Interviewer: The binder covers a surface of helices, loops and a few strand residues on an aromatic amino acid aminotransferase from Micrococcales, where nonpolar patches lie among charged side chains.

The target is: MTSTAATDPQSGTAQTSSDGLVPLRPAVANLPAYVPGARPAEGVKVHRLASNENPYPPLPSVLDALSQVLGTINRYPDMAAVELHEALADFISAGRTRSFAPENIAIGTGSVAVLQHIMAAFVEPGDEVVYPWRSFEAYPIVVDVVGGTSVHVPLNDEHAIDMAALAAAVTERTRVVVVCTPNNPTGTAVSHAELEQLLAQVPSHVLVVIDEAYLEFVGGDDPVQALDLLDEYRNVVVLRTLSKAYGLAGLRVGYAVGDPRLIEGIRATSTPFGVSSVAQHAAVLSLAAHEELQQRVDELVQERARLVAALTDQGWELPQTQANFVWFPLGDEATDFAQAAREHGILVRPFAGEGVRVSVGDRDDNDALLAFTARWRSR

The starting minibinder, 67 residues long, is: SVEDLFGDDLEGVIENIADYDLDMGLFFTYHFLRKAKEKGNKKLFKLVWNIYERLFPGAPIPEFLRS

How do they meet?

Designer: The binder's first two helices and opening loop gather around target residues Glu137 to Val145, while its third helix and tail follow the target from Arg25 to Tyr34. Every structure and outcome here is computed, with no experiment behind it.

Interviewer: The first trial pairs I17Q with F27N. Binder Ile17 rests on target Ala138, and binder Phe27 on target Gln116 and Val145. Is binding enhanced?

Designer: No, it is predicted to be greatly diminished, with no reliable bound arrangement. Both mutations make a nonpolar contact polar, which probably spoils the packing. The starting design stays.

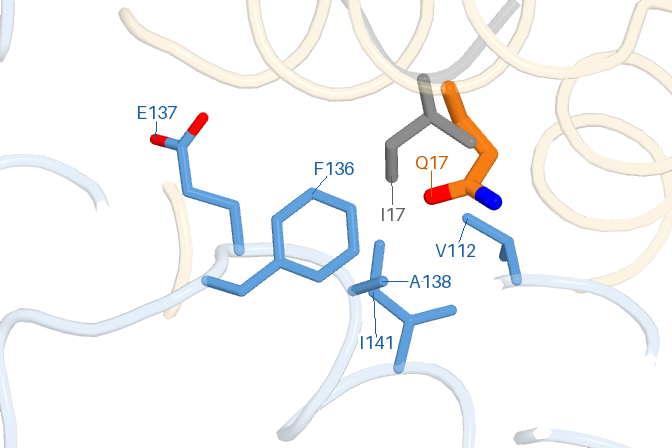
The I17Q site near target Ala138 and Ile141, with the old side chain gray, the new one orange and target residues blue. Throughout, dashed lines are the polar contacts of just the one model drawn; only those that persist from model to model count as bonds in the text.

Interviewer: Next come Y20H, E53M and R66L. Binder Tyr20 hydrogen-bonds to target Asn52 and Tyr214 and lies against Phe136 and Lys244. Binder Glu53 and Arg66 hydrogen-bond to target Tyr34 and Arg25, respectively. Is binding increased, decreased or unchanged?

Designer: Increased, in the prediction, so all three carry forward. His20 hydrogen-bonds to target Lys244, Met53 keeps only the packing against target Tyr34, and Leu66 retains its backbone bond while meeting target Ala27 and Val28. That added nonpolar contact may help, but no mutation is isolated.

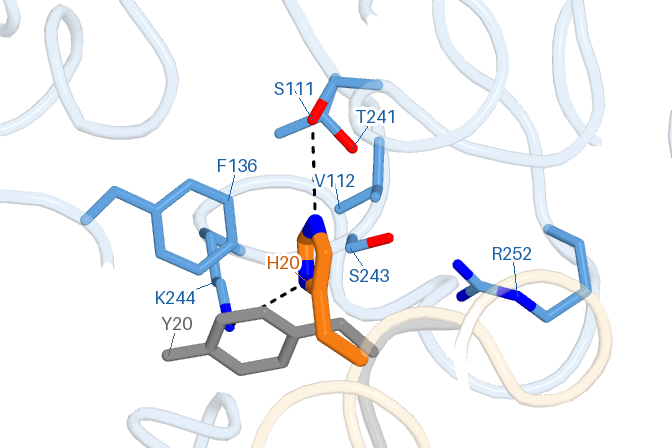
Y20H among target Phe136, Lys244 and Arg252.

Interviewer: Binder Val13 sits against target Glu137, binder Leu22 grazes target Arg252, and binder Lys35 forms a salt bridge with target Asp144. What do V13L, L22R and K35R do to binding?

Designer: They sharply weaken predicted binding and are dropped. No convincing complex emerges. Leucine might crowd position 13, though any of the three could be responsible.

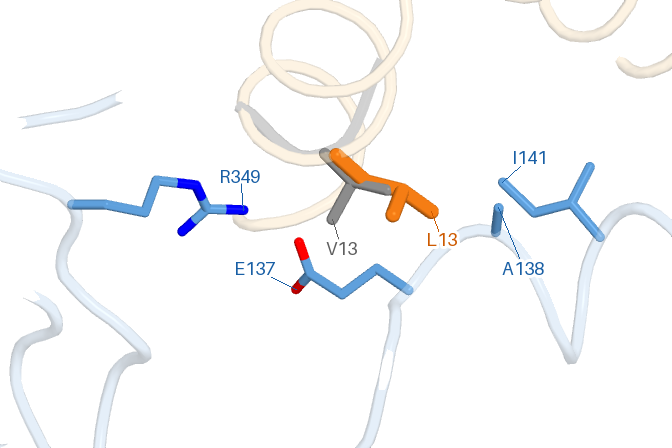
The V13L site beside target Glu137, Ala138 and Ile141.

Interviewer: How do L10I and H31Y alter recognition? Binder Leu10 has no lasting target contact, while His31 touches target Asp144 and Val145 and hydrogen-bonds to the aspartate.

Designer: Modelled recognition worsens, so neither stays. Tyr31 keeps those contacts and adds target Ile141, while Ile10 remains off the interface. The contacts don't readily explain the decline.

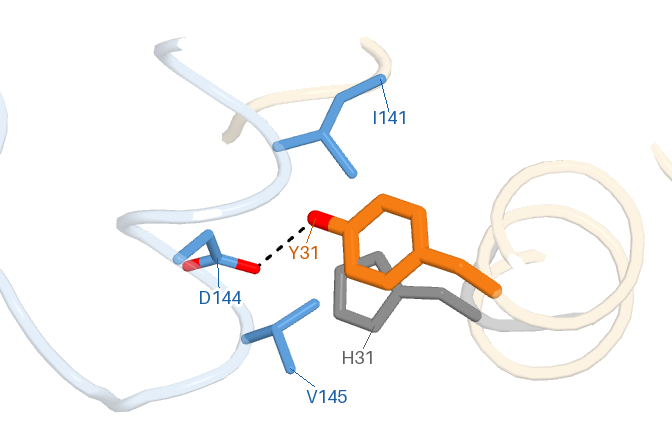
H31Y with target Ile141, Asp144 and Val145.

Interviewer: Binder Asn16 leans on target Arg349 and hydrogen-bonds to Arg357. Does N16D enhance binding?

Designer: Yes, predicted binding is enhanced, making this the best design so far. Asp16 forms salt bridges with both arginines. Adding charge at nearly the same size probably outweighs both the nearby negative charge of target Glu137 and the loss of binder Asp21's salt bridge to target Arg252.

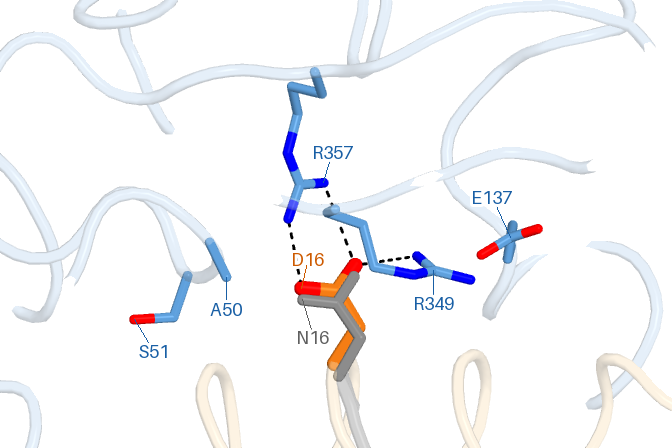
N16D with target Glu137, Arg349 and Arg357.

Interviewer: Take V13W with D19N. Binder Val13 contacts target Glu137, and binder Asp19 contacts target Ser51. How would you classify the effect?

Designer: Expected binding is greatly decreased, and both are discarded. The binder finds no dependable placement. A second enlargement at position 13 suggests limited room, although neither was tried alone.

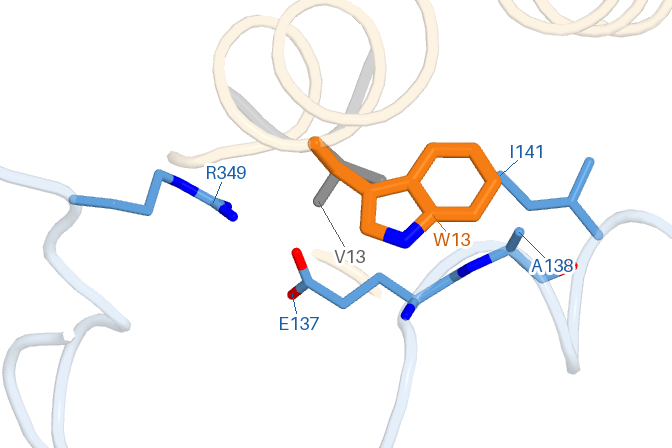
The V13W site near target Glu137, Ile141 and Arg349.

Interviewer: What does L22R do alongside V48A? Binder Leu22 only brushes target Arg252, and binder Val48 has no consistent target partner.

Designer: The pair strengthens computed binding and is kept. Arg22 still just skims that arginine and Ala48 gains no partner, so the contacts offer no explanation. It does suggest that L22R was not the main problem when combined with V13L and K35R.

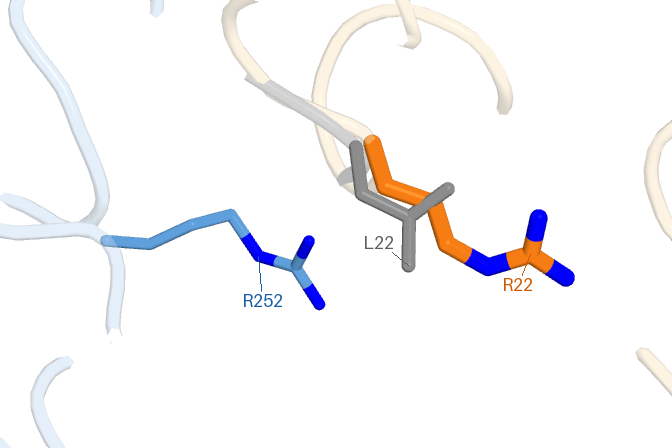
L22R beside target Arg252.

Interviewer: Binder Gly12 scarcely reaches target Arg349, and binder Glu63 makes no regular target contact. How do G12I and E63Q change recognition?

Designer: Recognition is predicted to improve, and both join the best design so far. Ile12 settles against target Arg349 and Pro350, Gln63 stays unengaged, and binder Asp9 loses both its salt bridge to Arg349 and its proximity to target Glu137. Filling the space beside glycine is a plausible reason, but E63Q may contribute.

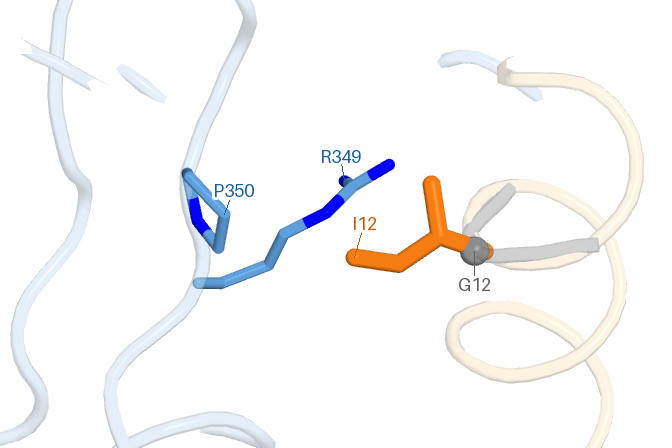
G12I with target Arg349 and Pro350.

Interviewer: Binder Asp16 pairs with target Arg349 and Arg357. Is binding enhanced by D16F?

Designer: No, modelled binding is severely diminished, and aspartate stays. No trustworthy pose appears. Phenylalanine removes the charge and adds a bulky ring, which probably suits the two arginines poorly.

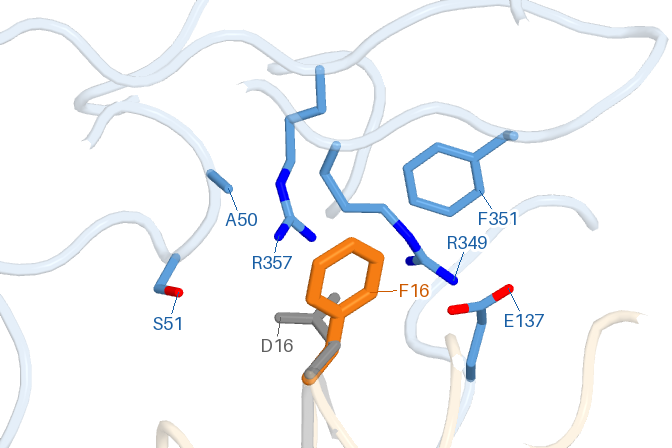
The D16F site near target Arg349, Phe351 and Arg357.

Interviewer: Binder Asp21 touches target Val112 and hydrogen-bonds to the backbone of Ala113. Binder Met24 lies across both and target Gln116. How do you classify D21H with M24I?

Designer: As a large decrease in predicted binding, so neither is retained. His21 meets target Gly110 and Arg252 instead, Ile24 loses target Gln116, and binder Phe28 loses target Val112 and Val145. Giving up the backbone bond and swapping flexible methionine for a branched side chain may together unsettle this patch.

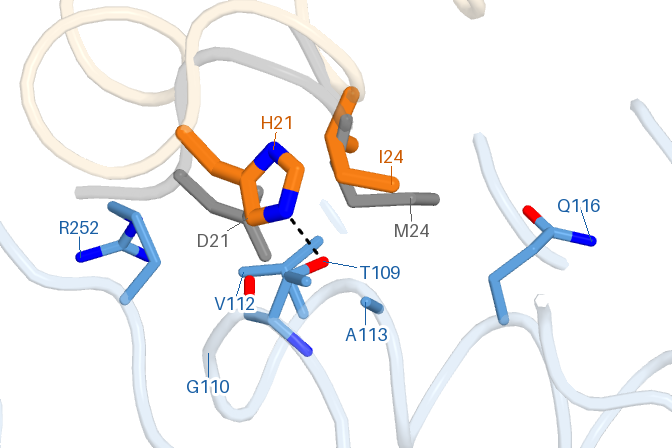
D21H and M24I with target Gly110, Val112, Ala113, Gln116 and Arg252.

Interviewer: What do I17R and H31K do to binding? Binder Ile17 sits on target Ala138, and binder His31 engages target Asp144 and Val145.

Designer: They are expected to weaken it greatly, and both are left behind. There is no credible complex to inspect. A long, charged arginine probably fits poorly against alanine, though losing the histidine may also matter.

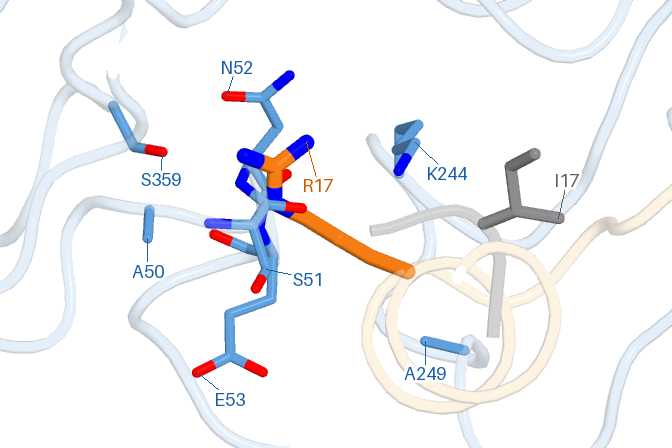
The I17R site with target Ser51, Asn52 and Lys244.

Interviewer: How does I17T alone alter recognition, at that same contact with target Ala138?

Designer: Computed recognition worsens drastically, with no settled pose, so isoleucine stays. Threonine is similarly branched but smaller and polar. This isolates position 17, and a need for nonpolar packing would fit all three replacements tried there.

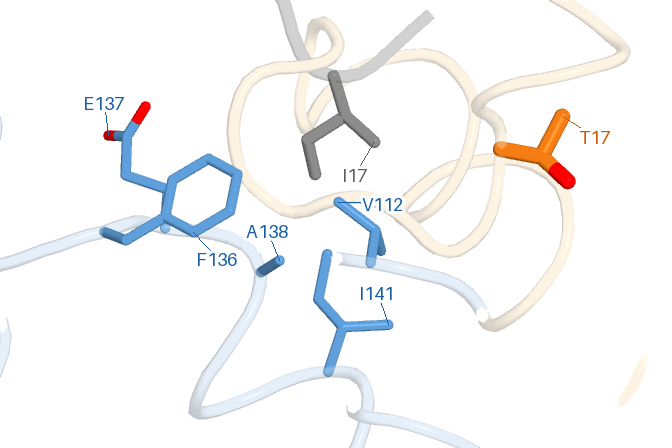
The I17T site beside target Val112, Ala138 and Ile141.

Interviewer: Binder Phe6 nestles among target Trp133, Glu137, Pro140 and Ile141, while binder Lys35 pairs with target Asp144. Do F6L and K35Q enhance binding?

Designer: No, predicted binding is much diminished, and the pair is rejected. Leu6 loses target Pro140, Gln35 offers a hydrogen bond in place of the salt bridge, and binder Asp16 loses its bridge to target Arg349. Reduced packing and poorer charge pairing could both contribute.

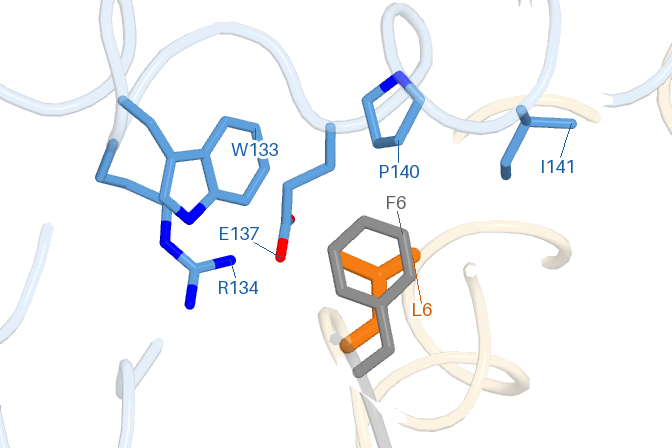
F6L with target Trp133, Glu137, Pro140 and Ile141.

Interviewer: Which design is best overall?

Designer: The one carrying G12I, N16D, Y20H, L22R, V48A, E53M, E63Q and R66L. Its interface is confidently modelled, and it is predicted to bind far better than the start.

Its sequence is: SVEDLFGDDLEIVIEDIADHDRDMGLFFTYHFLRKAKEKGNKKLFKLAWNIYMRLFPGAPIPQFLLS

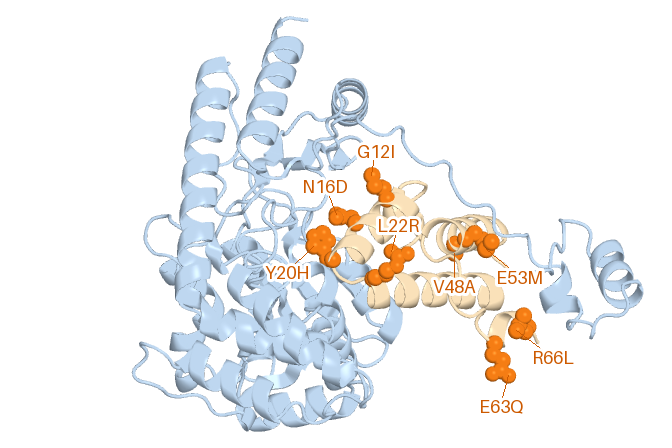
The whole final complex, with the target pale blue, the binder pale orange and side chains that differ from the start as orange spheres.

Interviewer: What does this target want from a binder?

Designer: The predictions most clearly favor aspartate at binder position 16, facing target Arg349 and Arg357, and nonpolar isoleucine at 17, against target Ala138. Single mutations support both.

Grouped mutations suggest keeping the binder's aromatic Phe6 and Phe27, compact Val13, hydrogen-bonding Asp21 and flexible Met24, with His31 and positive Lys35 beside target Asp144. Nonpolar side chains at 12, 53 and 66 and histidine at 20 accompany gains, without individual proof. Binder Phe28 and Trp49 also cover nonpolar target surface, but were never varied.

The predictions disfavor a bulky nonpolar ring at 16, polar or charged side chains at 17 and, less certainly, extra bulk at 13.